The target was a bacterial YbaK/aminoacyl-tRNA synthetase-associated domain-containing protein, or possibly one domain of it: MSVSEGVERGVVERLESAGAEYEMFEIDPDFADTAQFCEKYGFPLEKSGNTIVVASKRGAKKYCVCIVAAADRLDVNKRVKGLMEVSRASFASADETMELTGMMIGGVTPFGLPEDLPIYADAKLRDLDYVILGGGSRSFKLKMAPAELGKLGNLEFIEGLSLPPRGT

The starting binder was a nanobody, numbered here sequentially along its chain: DVQLVESGGGLVQAGGSLRLSCAASGFTFSSYEMYWGRQAPGKGREWVSGIFTSGRGIAYASSVKGRFTISRDNAKNTLYLQMNNLKPEDTALYYCAKGRSGSLFEFDYWGQGTQVTVSS

Structure prediction before any mutation:
């Protein structure tokens, strides 16, 4: 019995080779976007991670991947721009995200990405008992202790990667 | 030949528990992802849970997450499913399945199954 298998196979292979402990669970792909997911499945936003591809908008094209809690906002215009050492950065388009990752927005995960793509995870995530992440497709989510992210060689935990949500 | 033999099914009241076992032979058990599936009367097959070769990676269908626990003992070539807080909608023939190389959630062999019946 097959589900979407090409991307998810790659995700699982990376998790297994890293020696990660994780749970993976199926969801309705119509509710894969984090806010919809949290509402439908009853998970708190602060324990769900958004995995976001960021692109430079001037100069040589550069990319990175950032992970912040869904309850927070990614500080692209200051913190991420500085980390990338570029003059302007913004979220990658859906097309750019798919080209780089093979993953649709709403399913992006740090596992199974090219190893030359730097990953910056908000250091605050380490305070959580677990984090929910994309599973590579819109049909699955991953649940793991945040320390498992550190098993990726291209991932760094970064202080100050996020801003509080607007209106707080 | 690949053989998968399920056991541990039975009749149980809602809220109860059962533990299913699957004895595997005819292949290198530790090299394959293993799965539990089920088929309710008049319905198609659905996957329930999967466990990857190390036992550290585990998958669950949303309908059973938090209630069912999959495990494997590679030394005994045995797959397990602990089912807690059973509901009448869990009534089905439960079968274990051997994963197929190269594709996630694809099976090339499955057993005859063990019946689980949950009364209200």
């Amino acid at each position: 019995m097959s589900v979407s298998e090409g991307v998810e196979r790659g995700v699982v292979e990376r998790l297994e080779s890293a020696g990660a402990e994780y749970e993976m669970f199926e969801i309705d792909p119509d509710f894969a976007d984090t806010a919809q997911f949290c509402e439908k499945y009853g998970f708190p936003l602060e324990k769900s991670g958004n995995t976001i591809v960021v692109a430079s908008k001037r100069g040589a094209k550069k990319y990175c991947v950032c992970i912040v809690a869904a309850a927070d906002r990614l500080d692209v215009n200051k913190r991420v721009k500085g980390l990338m050492e570029v003059s302007r950065a913004s979220f990658a388009s859906a097309d750019e995200t798919m080209e780089l990752t093979g993953m649709m927005i709403g399913g992006v995960t740090p596992f199974g990405l090219p190893e030359d793509l730097p990953i910056y995870a908000d250091a605050k995530l380490r305070d959580l008992d677990y984090v929910i992440l994309g599973g590579g497709s819109r049909s699955f989510k991953l649940k793991m202790a945040p320390a498992e992210l550190g098993k990726l060689g291209n991932l760094e935990f970064i202080e100050g990667l996020s801003l509080p949500p607007r209106g707080t | 030949d690949v053989q998968l033999v399920e056991s541990g099914g039975g009749l149980v009241q809602a809220g109860g528990s059962l533990r299913l076992s699957c004895a595997a032979s005819g292949f290198t058990f530790s090299s394959y992802e293993m799965y539990w599936g089920r088929q309710a009367p008049g319905k198609g097959r659905e996957w329930v849970s999967g466990i990857f070769t190390s036992g550290r990676g585990i998958a669950y269908a949303s309908s059973v997450k938090g209630r069912f626990t999959i495990s494997r003992d590679n030394a005994k070539n045995t797959l397990y499913l602990q089912m807690n807080n059973l509901k009448p909608e869990d009534t089905a023939l439960y079968y274990c399945a051997k994963g197929r190389s190269g594709s996630l959630f694809e099976f090339d062999y499955w057993g005859q199954g063990t019946q689980v019946t949950v009364s209200s």

Every structure and binding change I'll describe was computed by a model, not measured.

The first design swapped the binder's Phe105 to Arg and Glu106 to Asp, both in CDR3, and per the model, this probably lowered affinity sharply. Phe105 had rested against the target's Val3 and Phe140, while Glu106 sat near a like charge, target Glu5. Afterward, the binder could not be placed reliably. I suspect a charged arginine suited that greasy patch poorly, though the swaps weren't separated. The start remained the incumbent, the design to beat.

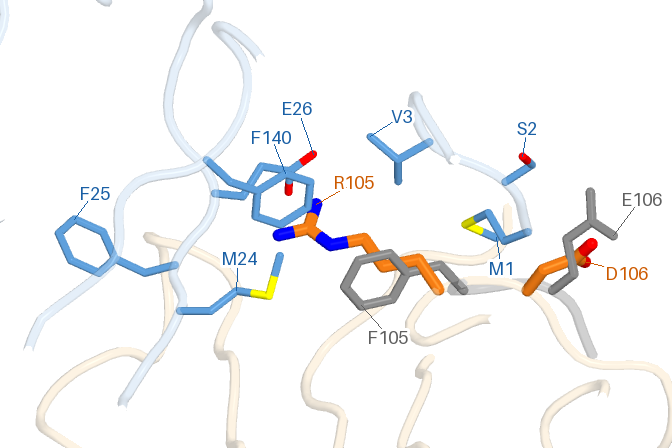
Phe105 to Arg and Glu106 to Asp are overlaid on the earlier pose, with old side chains gray, new ones orange, and target residues, including Val3, Met24 and Phe140, blue. Throughout, dashed lines are the polar contacts of just the one model drawn; the text follows the consensus of the predictions, so the two can differ.

Next came Arg56 to Tyr in CDR2, with Glu106 to His. My guess from the prediction is that they weakened binding greatly. Arg56 had lain along target Gly19, Ala20 and Glu21, hydrogen-bonding to the backbone of Gly19 and pairing its own backbone with target Tyr22. No dependable complex emerged, perhaps because a rigid ring couldn't follow that loop as arginine had.

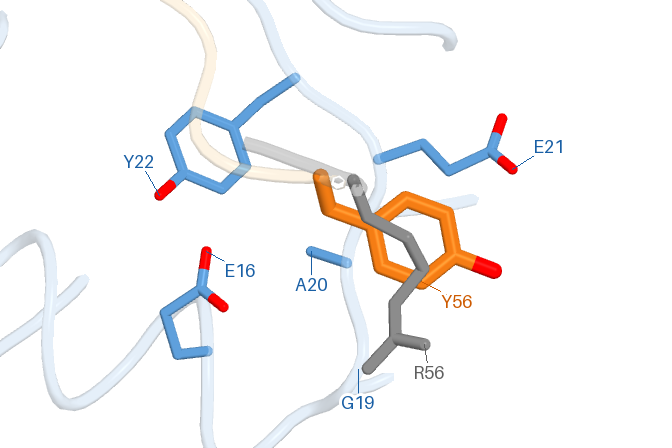
Arg56 to Tyr is overlaid on the earlier pose beside target Gly19, Ala20, Glu21 and Tyr22.

Here's my read on Gly102 to Tyr, alone in CDR3: probably a large loss in predicted affinity. The glycine had only grazed target Arg9, and the variant had no trustworthy placement, so the contacts explained little. The loop may have needed glycine's small size or its unusual freedom of backbone angles.

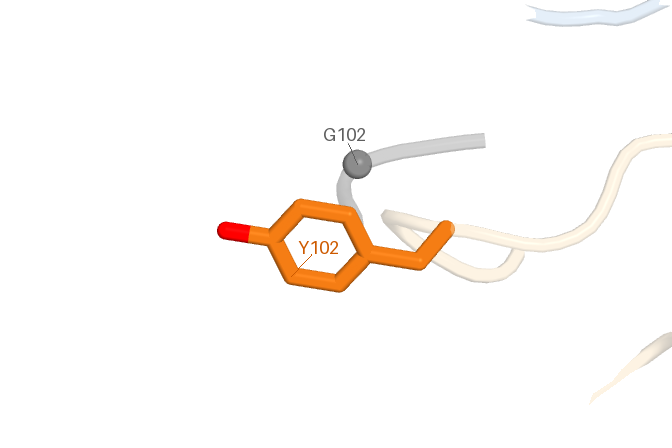
Gly102 to Tyr is overlaid on the earlier pose, with no target residue close enough to draw.

With Leu104 to Pro and Phe105 to Pro, the binder likely ranked far below the incumbent in modelled binding. Leu104 had nestled among target Glu8, Arg9, Val12 and Met24, and Phe105 had covered target Val3 and Phe140. The model found no convincing fit for the variant. Consecutive prolines plausibly removed nonpolar surface and bent CDR3 out of shape.

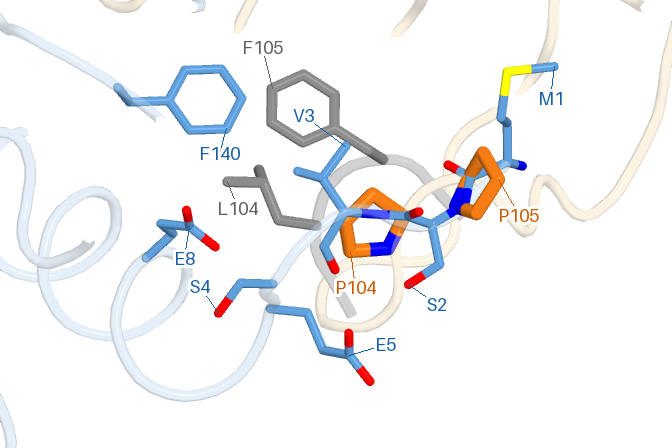
Leu104 to Pro and Phe105 to Pro are overlaid on the earlier pose near target Val3, Glu8 and Phe140.

What Ser54 to Gly in CDR2 and Ser103 to Arg in CDR3 did, basically, was boost predicted binding. Position 54 gave up a hydrogen bond to target Glu16, while position 103 traded a backbone hydrogen bond to target Arg9 for a salt bridge with Glu5 on the same helix. The binder's Ile58 and Tyr60 also gained contact with target Glu23. The new charge pair may have helped, but neither swap was isolated. Both were carried forward in the new incumbent.

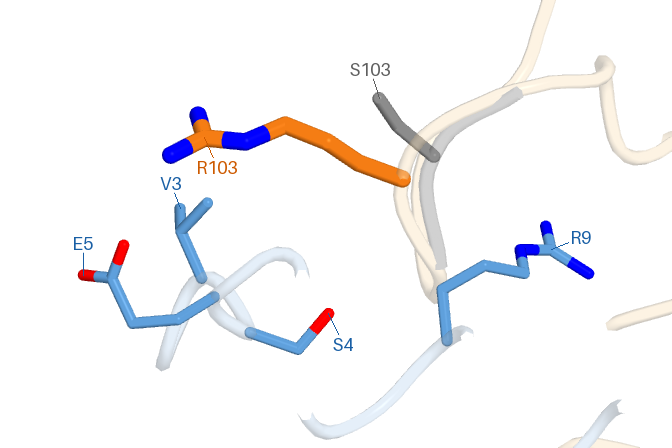
Ser103 to Arg is shown with target Val3, Ser4, Glu5 and Arg9.

Per the model, Phe52 to Trp and Gly57 to Arg, both in CDR2, probably cut affinity severely. Phe52 had pressed against target Val12, Glu16 and Tyr22, and Gly57 had just brushed target Glu16, Ala20 and Tyr22. The variant's position was uncertain. Enlarging two residues that faced the same patch may have crowded it.

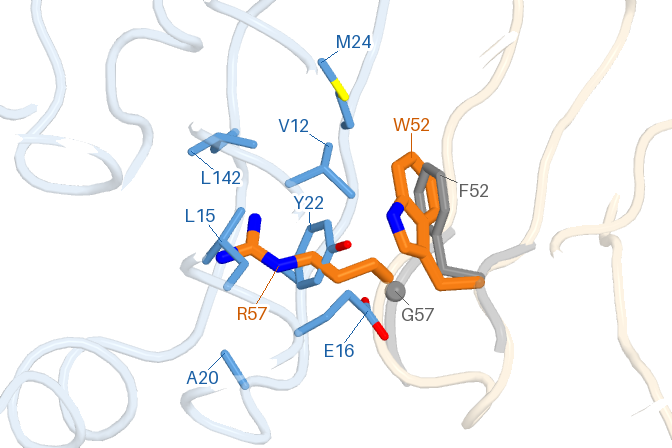
Phe52 to Trp and Gly57 to Arg are overlaid on the earlier pose near target Val12, Glu16, Ala20 and Tyr22.

My guess from the model is that Arg103 to Asn left binding about unchanged. The salt bridge to target Glu5 disappeared, leaving only glancing contact with Glu5 and Arg9, and the binder's Trp47 lost touch with target Met1. So that salt bridge apparently wasn't essential, perhaps because water competes well for surface charges. The incumbent kept Arg103.

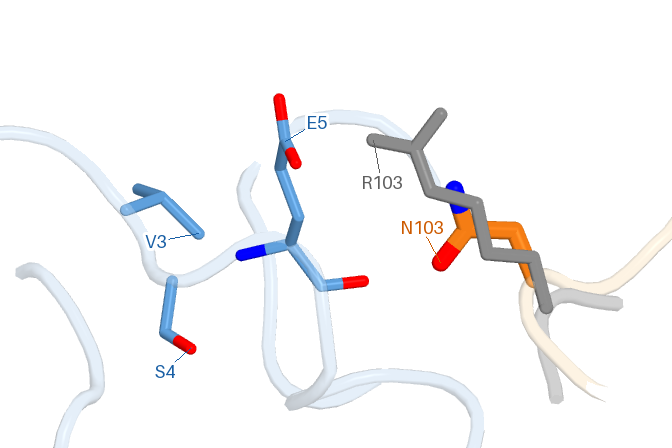
Arg103 to Asn is shown with target Val3, Ser4 and Glu5.

My read on Arg103 to Ser with Leu104 to Ile: probably a steep loss in computed affinity. Serine exchanged the salt bridge for a backbone hydrogen bond to target Arg9. Isoleucine kept target Glu8 and Val12 and reached Met24, but lost leucine's packing against Arg9 and its backbone hydrogen bond to target Ser4. The binder's Trp47, Tyr60 and Gly102 also lost contacts with target Met1, Glu23 and Arg9, respectively. Since position 103 had tolerated asparagine, I suspect isoleucine's branching near the backbone shifted the loop.

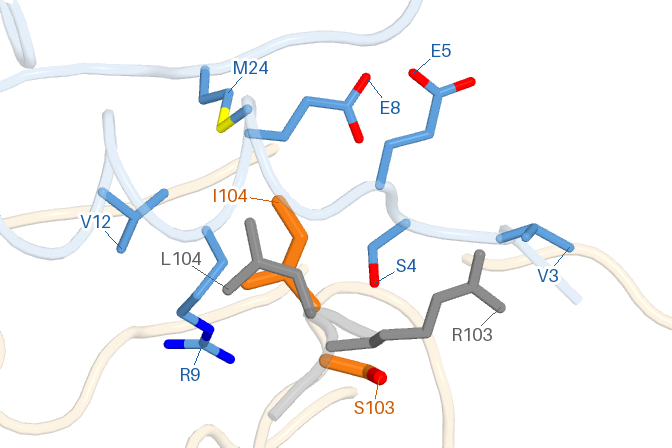
Arg103 to Ser and Leu104 to Ile are shown with target Glu5, Glu8, Arg9, Val12 and Met24.

With Arg56 to Ile and Gly57 to Trp, the design likely fell far behind the incumbent in predicted binding. It had no credible pose. Isoleucine's side chain couldn't hydrogen-bond to target Gly19, and tryptophan put a bulky ring where glycine had skimmed target Glu16, Ala20 and Tyr22. Either could have been responsible.

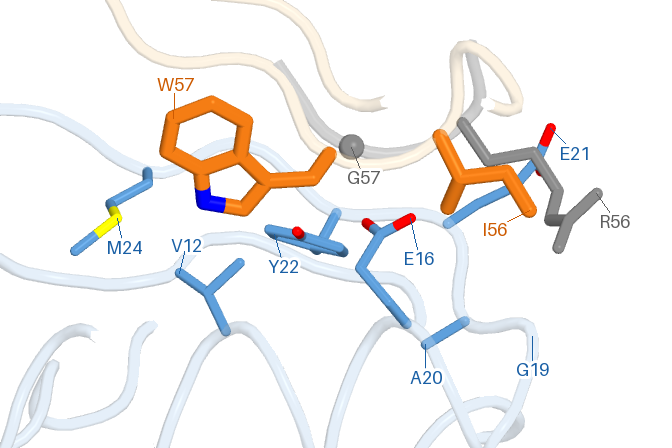
Arg56 to Ile and Gly57 to Trp are overlaid on the earlier pose near target Glu16, Gly19, Glu21 and Tyr22.

What Ile58 to Thr in CDR2 and Arg103 to Gln did was reduce modelled binding drastically. Ile58 had paired its backbone with target Tyr22 and Met24 and leaned on Glu23 between them, while Arg103 had bridged to target Glu5. The model couldn't settle on a complex. The old contacts didn't explain so large a drop, since threonine can make the same backbone bonds and the bridge had seemed dispensable.

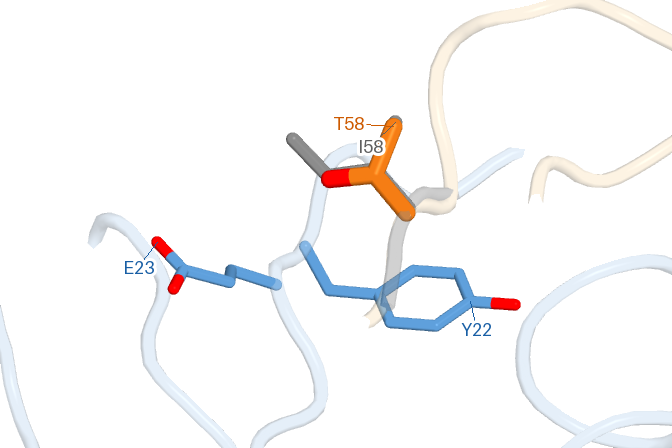
Ile58 to Thr is overlaid on the earlier pose beside target Tyr22 and Glu23.

According to the model, Ser101 to Asp and Leu104 to Asn, both in CDR3, probably lowered affinity a great deal. Ser101 had made no consistent contact, whereas Leu104 had fitted against target Glu8, Arg9 and Val12. No reliable arrangement remained. Polar asparagine was presumably a poor partner for valine, and aspartate may have been unwelcome near an acidic helix.

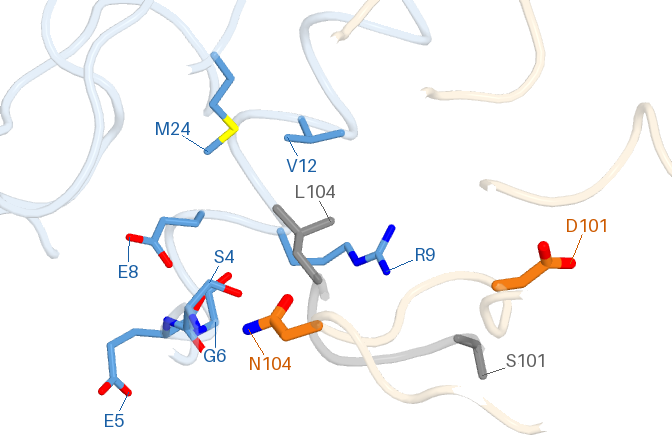
Ser101 to Asp and Leu104 to Asn are overlaid on the earlier pose near target Glu5, Glu8, Arg9 and Val12.

Then came Ile58 to Thr by itself, and my guess from the prediction is that it strengthened binding. Threonine kept the backbone bonds to target Tyr22 and Met24 and shed the contact with Glu23, so the contacts offered no clear reason. Threonine does favor strands, and may have suited the polar surroundings. This suggested that the earlier paired loss came from Gln103 or the combination. Thr58 joined the incumbent.

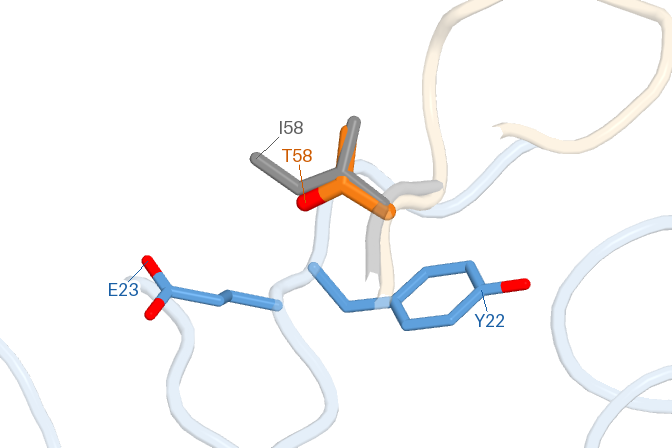
Ile58 to Thr is shown with target Tyr22 and Glu23.

Here's my read on Arg100 to Glu and Leu104 to Asp in CDR3: probably a major loss in expected affinity. Arg100 had scarcely met target Arg9, and Leu104 had sat against Glu8, Arg9 and Val12 on that helix. The variant couldn't be positioned with confidence. Aspartate likely sacrificed nonpolar packing while putting a negative charge beside target Glu8, and the added glutamate may have compounded the repulsion.

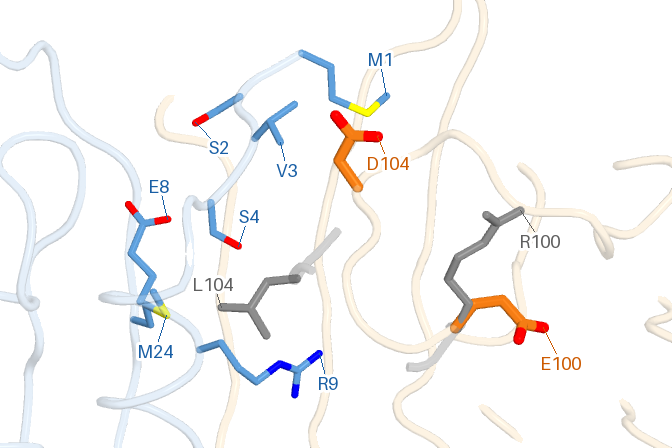
Arg100 to Glu and Leu104 to Asp are overlaid on the earlier pose near target Glu8, Arg9 and Met24.

With Phe52 to Tyr and Gly57 to Phe, the binder likely ranked far beneath the incumbent in computed binding. Phe52's fit against target Val12, Glu16 and Tyr22 gave way to an uncertain pose. Every large residue tried at binder position 57 had accompanied a heavy loss, which suggested limited room, though each came with another swap.

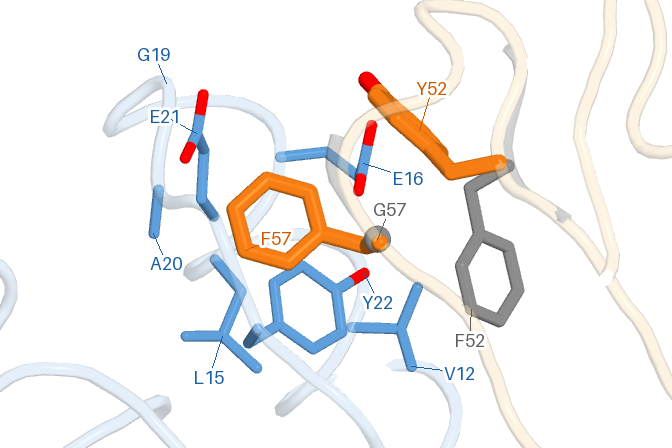
Phe52 to Tyr and Gly57 to Phe are overlaid on the earlier pose near target Val12, Glu16, Ala20 and Tyr22.

What Arg56 to Val and Leu104 to Thr did, basically, was slash predicted binding. Arg56 had reached target Gly19 and Glu21, and Leu104 had covered the target helix around Val12. No persuasive complex was found with the shorter side chains. Lost reach may have outweighed any relief from removing arginine's charge near target Lys151.

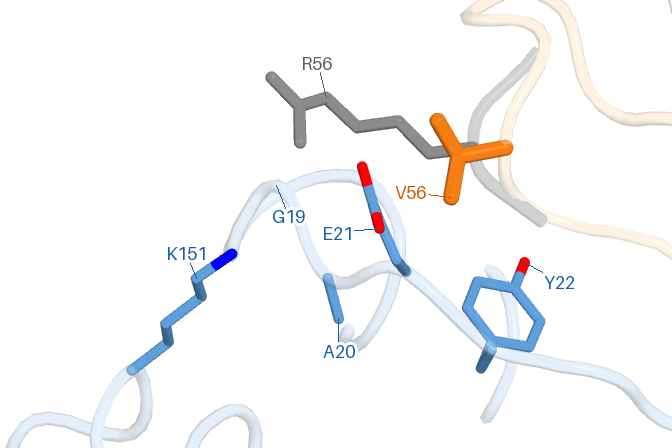
Arg56 to Val is overlaid on the earlier pose beside target Gly19, Glu21, Tyr22 and Lys151.

Per the model, Phe52 to Asn with Glu106 to Ser probably lowered affinity steeply. The resulting pose was unreliable. Glu106 had no lasting target contact in the incumbent, so my suspicion fell on losing the aromatic ring that had spanned target Val12, Glu16 and Tyr22.

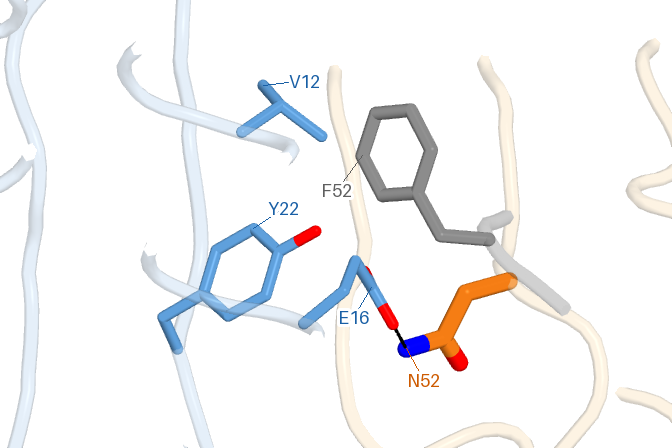
Phe52 to Asn is shown with target Val12, Glu16 and Tyr22.

My guess from the model is that Thr53 to Arg and Thr58 to Val, both in CDR2, strengthened binding. Thr53 had hardly reached target Glu16, but arginine lay against it and formed a salt bridge with target Glu13. Val58 preserved the backbone pairing. The binder's Gly54 and Arg100 gained backbone hydrogen bonds to target Glu16 and Arg9, respectively, and Arg103 settled against target Glu5. Meanwhile, framework Trp47 left target Glu26 and Phe140, and framework Tyr60 lost its backbone bond to target Met24. Matching the acidic helix plausibly helped, though neither swap was tested alone. Both were kept.

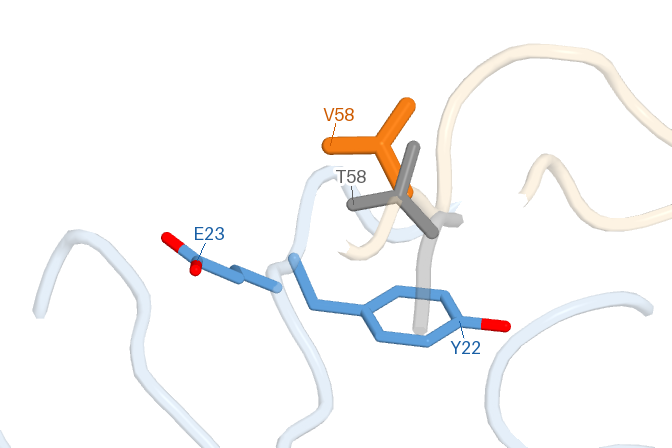
Thr58 to Val is shown with target Tyr22 and Glu23.

That design was the best overall, with a confidently modelled interface and predicted binding far above the start's. It carried Thr53 to Arg, Ser54 to Gly, Ile58 to Val and Ser103 to Arg: DVQLVESGGGLVQAGGSLRLSCAASGFTFSSYEMYWGRQAPGKGREWVSGIFRGGRGVAYASSVKGRFTISRDNAKNTLYLQMNNLKPEDTALYYCAKGRSGRLFEFDYWGQGTQVTVSS

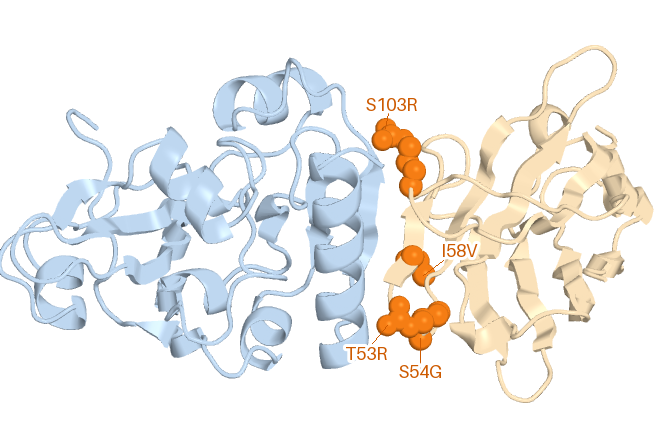
The whole final complex is shown with the target pale blue, the binder pale orange, and side chains that differ from the start as orange spheres.

So what did this target want? The predictions favored a nonpolar core, with binder Phe52 against target Val12 and Tyr22, Leu104 against target Val12 and Met24, and Phe105 against target Met24 and Phe140. Alongside it, binder Arg56 followed the target's Gly19 loop, and position 58 paired with the target's strand, where a small, strand-friendly threonine or valine served well.

Around that core, they favored complementary charges: binder Glu33 with target Arg9, Lys65 with target Glu23, Arg53 with target Glu13 and, less critically, Arg103 with target Glu5. The best designs also had glycine at binder position 54.

They disfavored tyrosine in place of binder Gly102 and, on the weaker evidence of paired swaps, bulk at position 57 or replacing Phe52, Arg56 or Phe105. Every design that gave up the binder's Leu104, even for isoleucine, was predicted to bind far worse.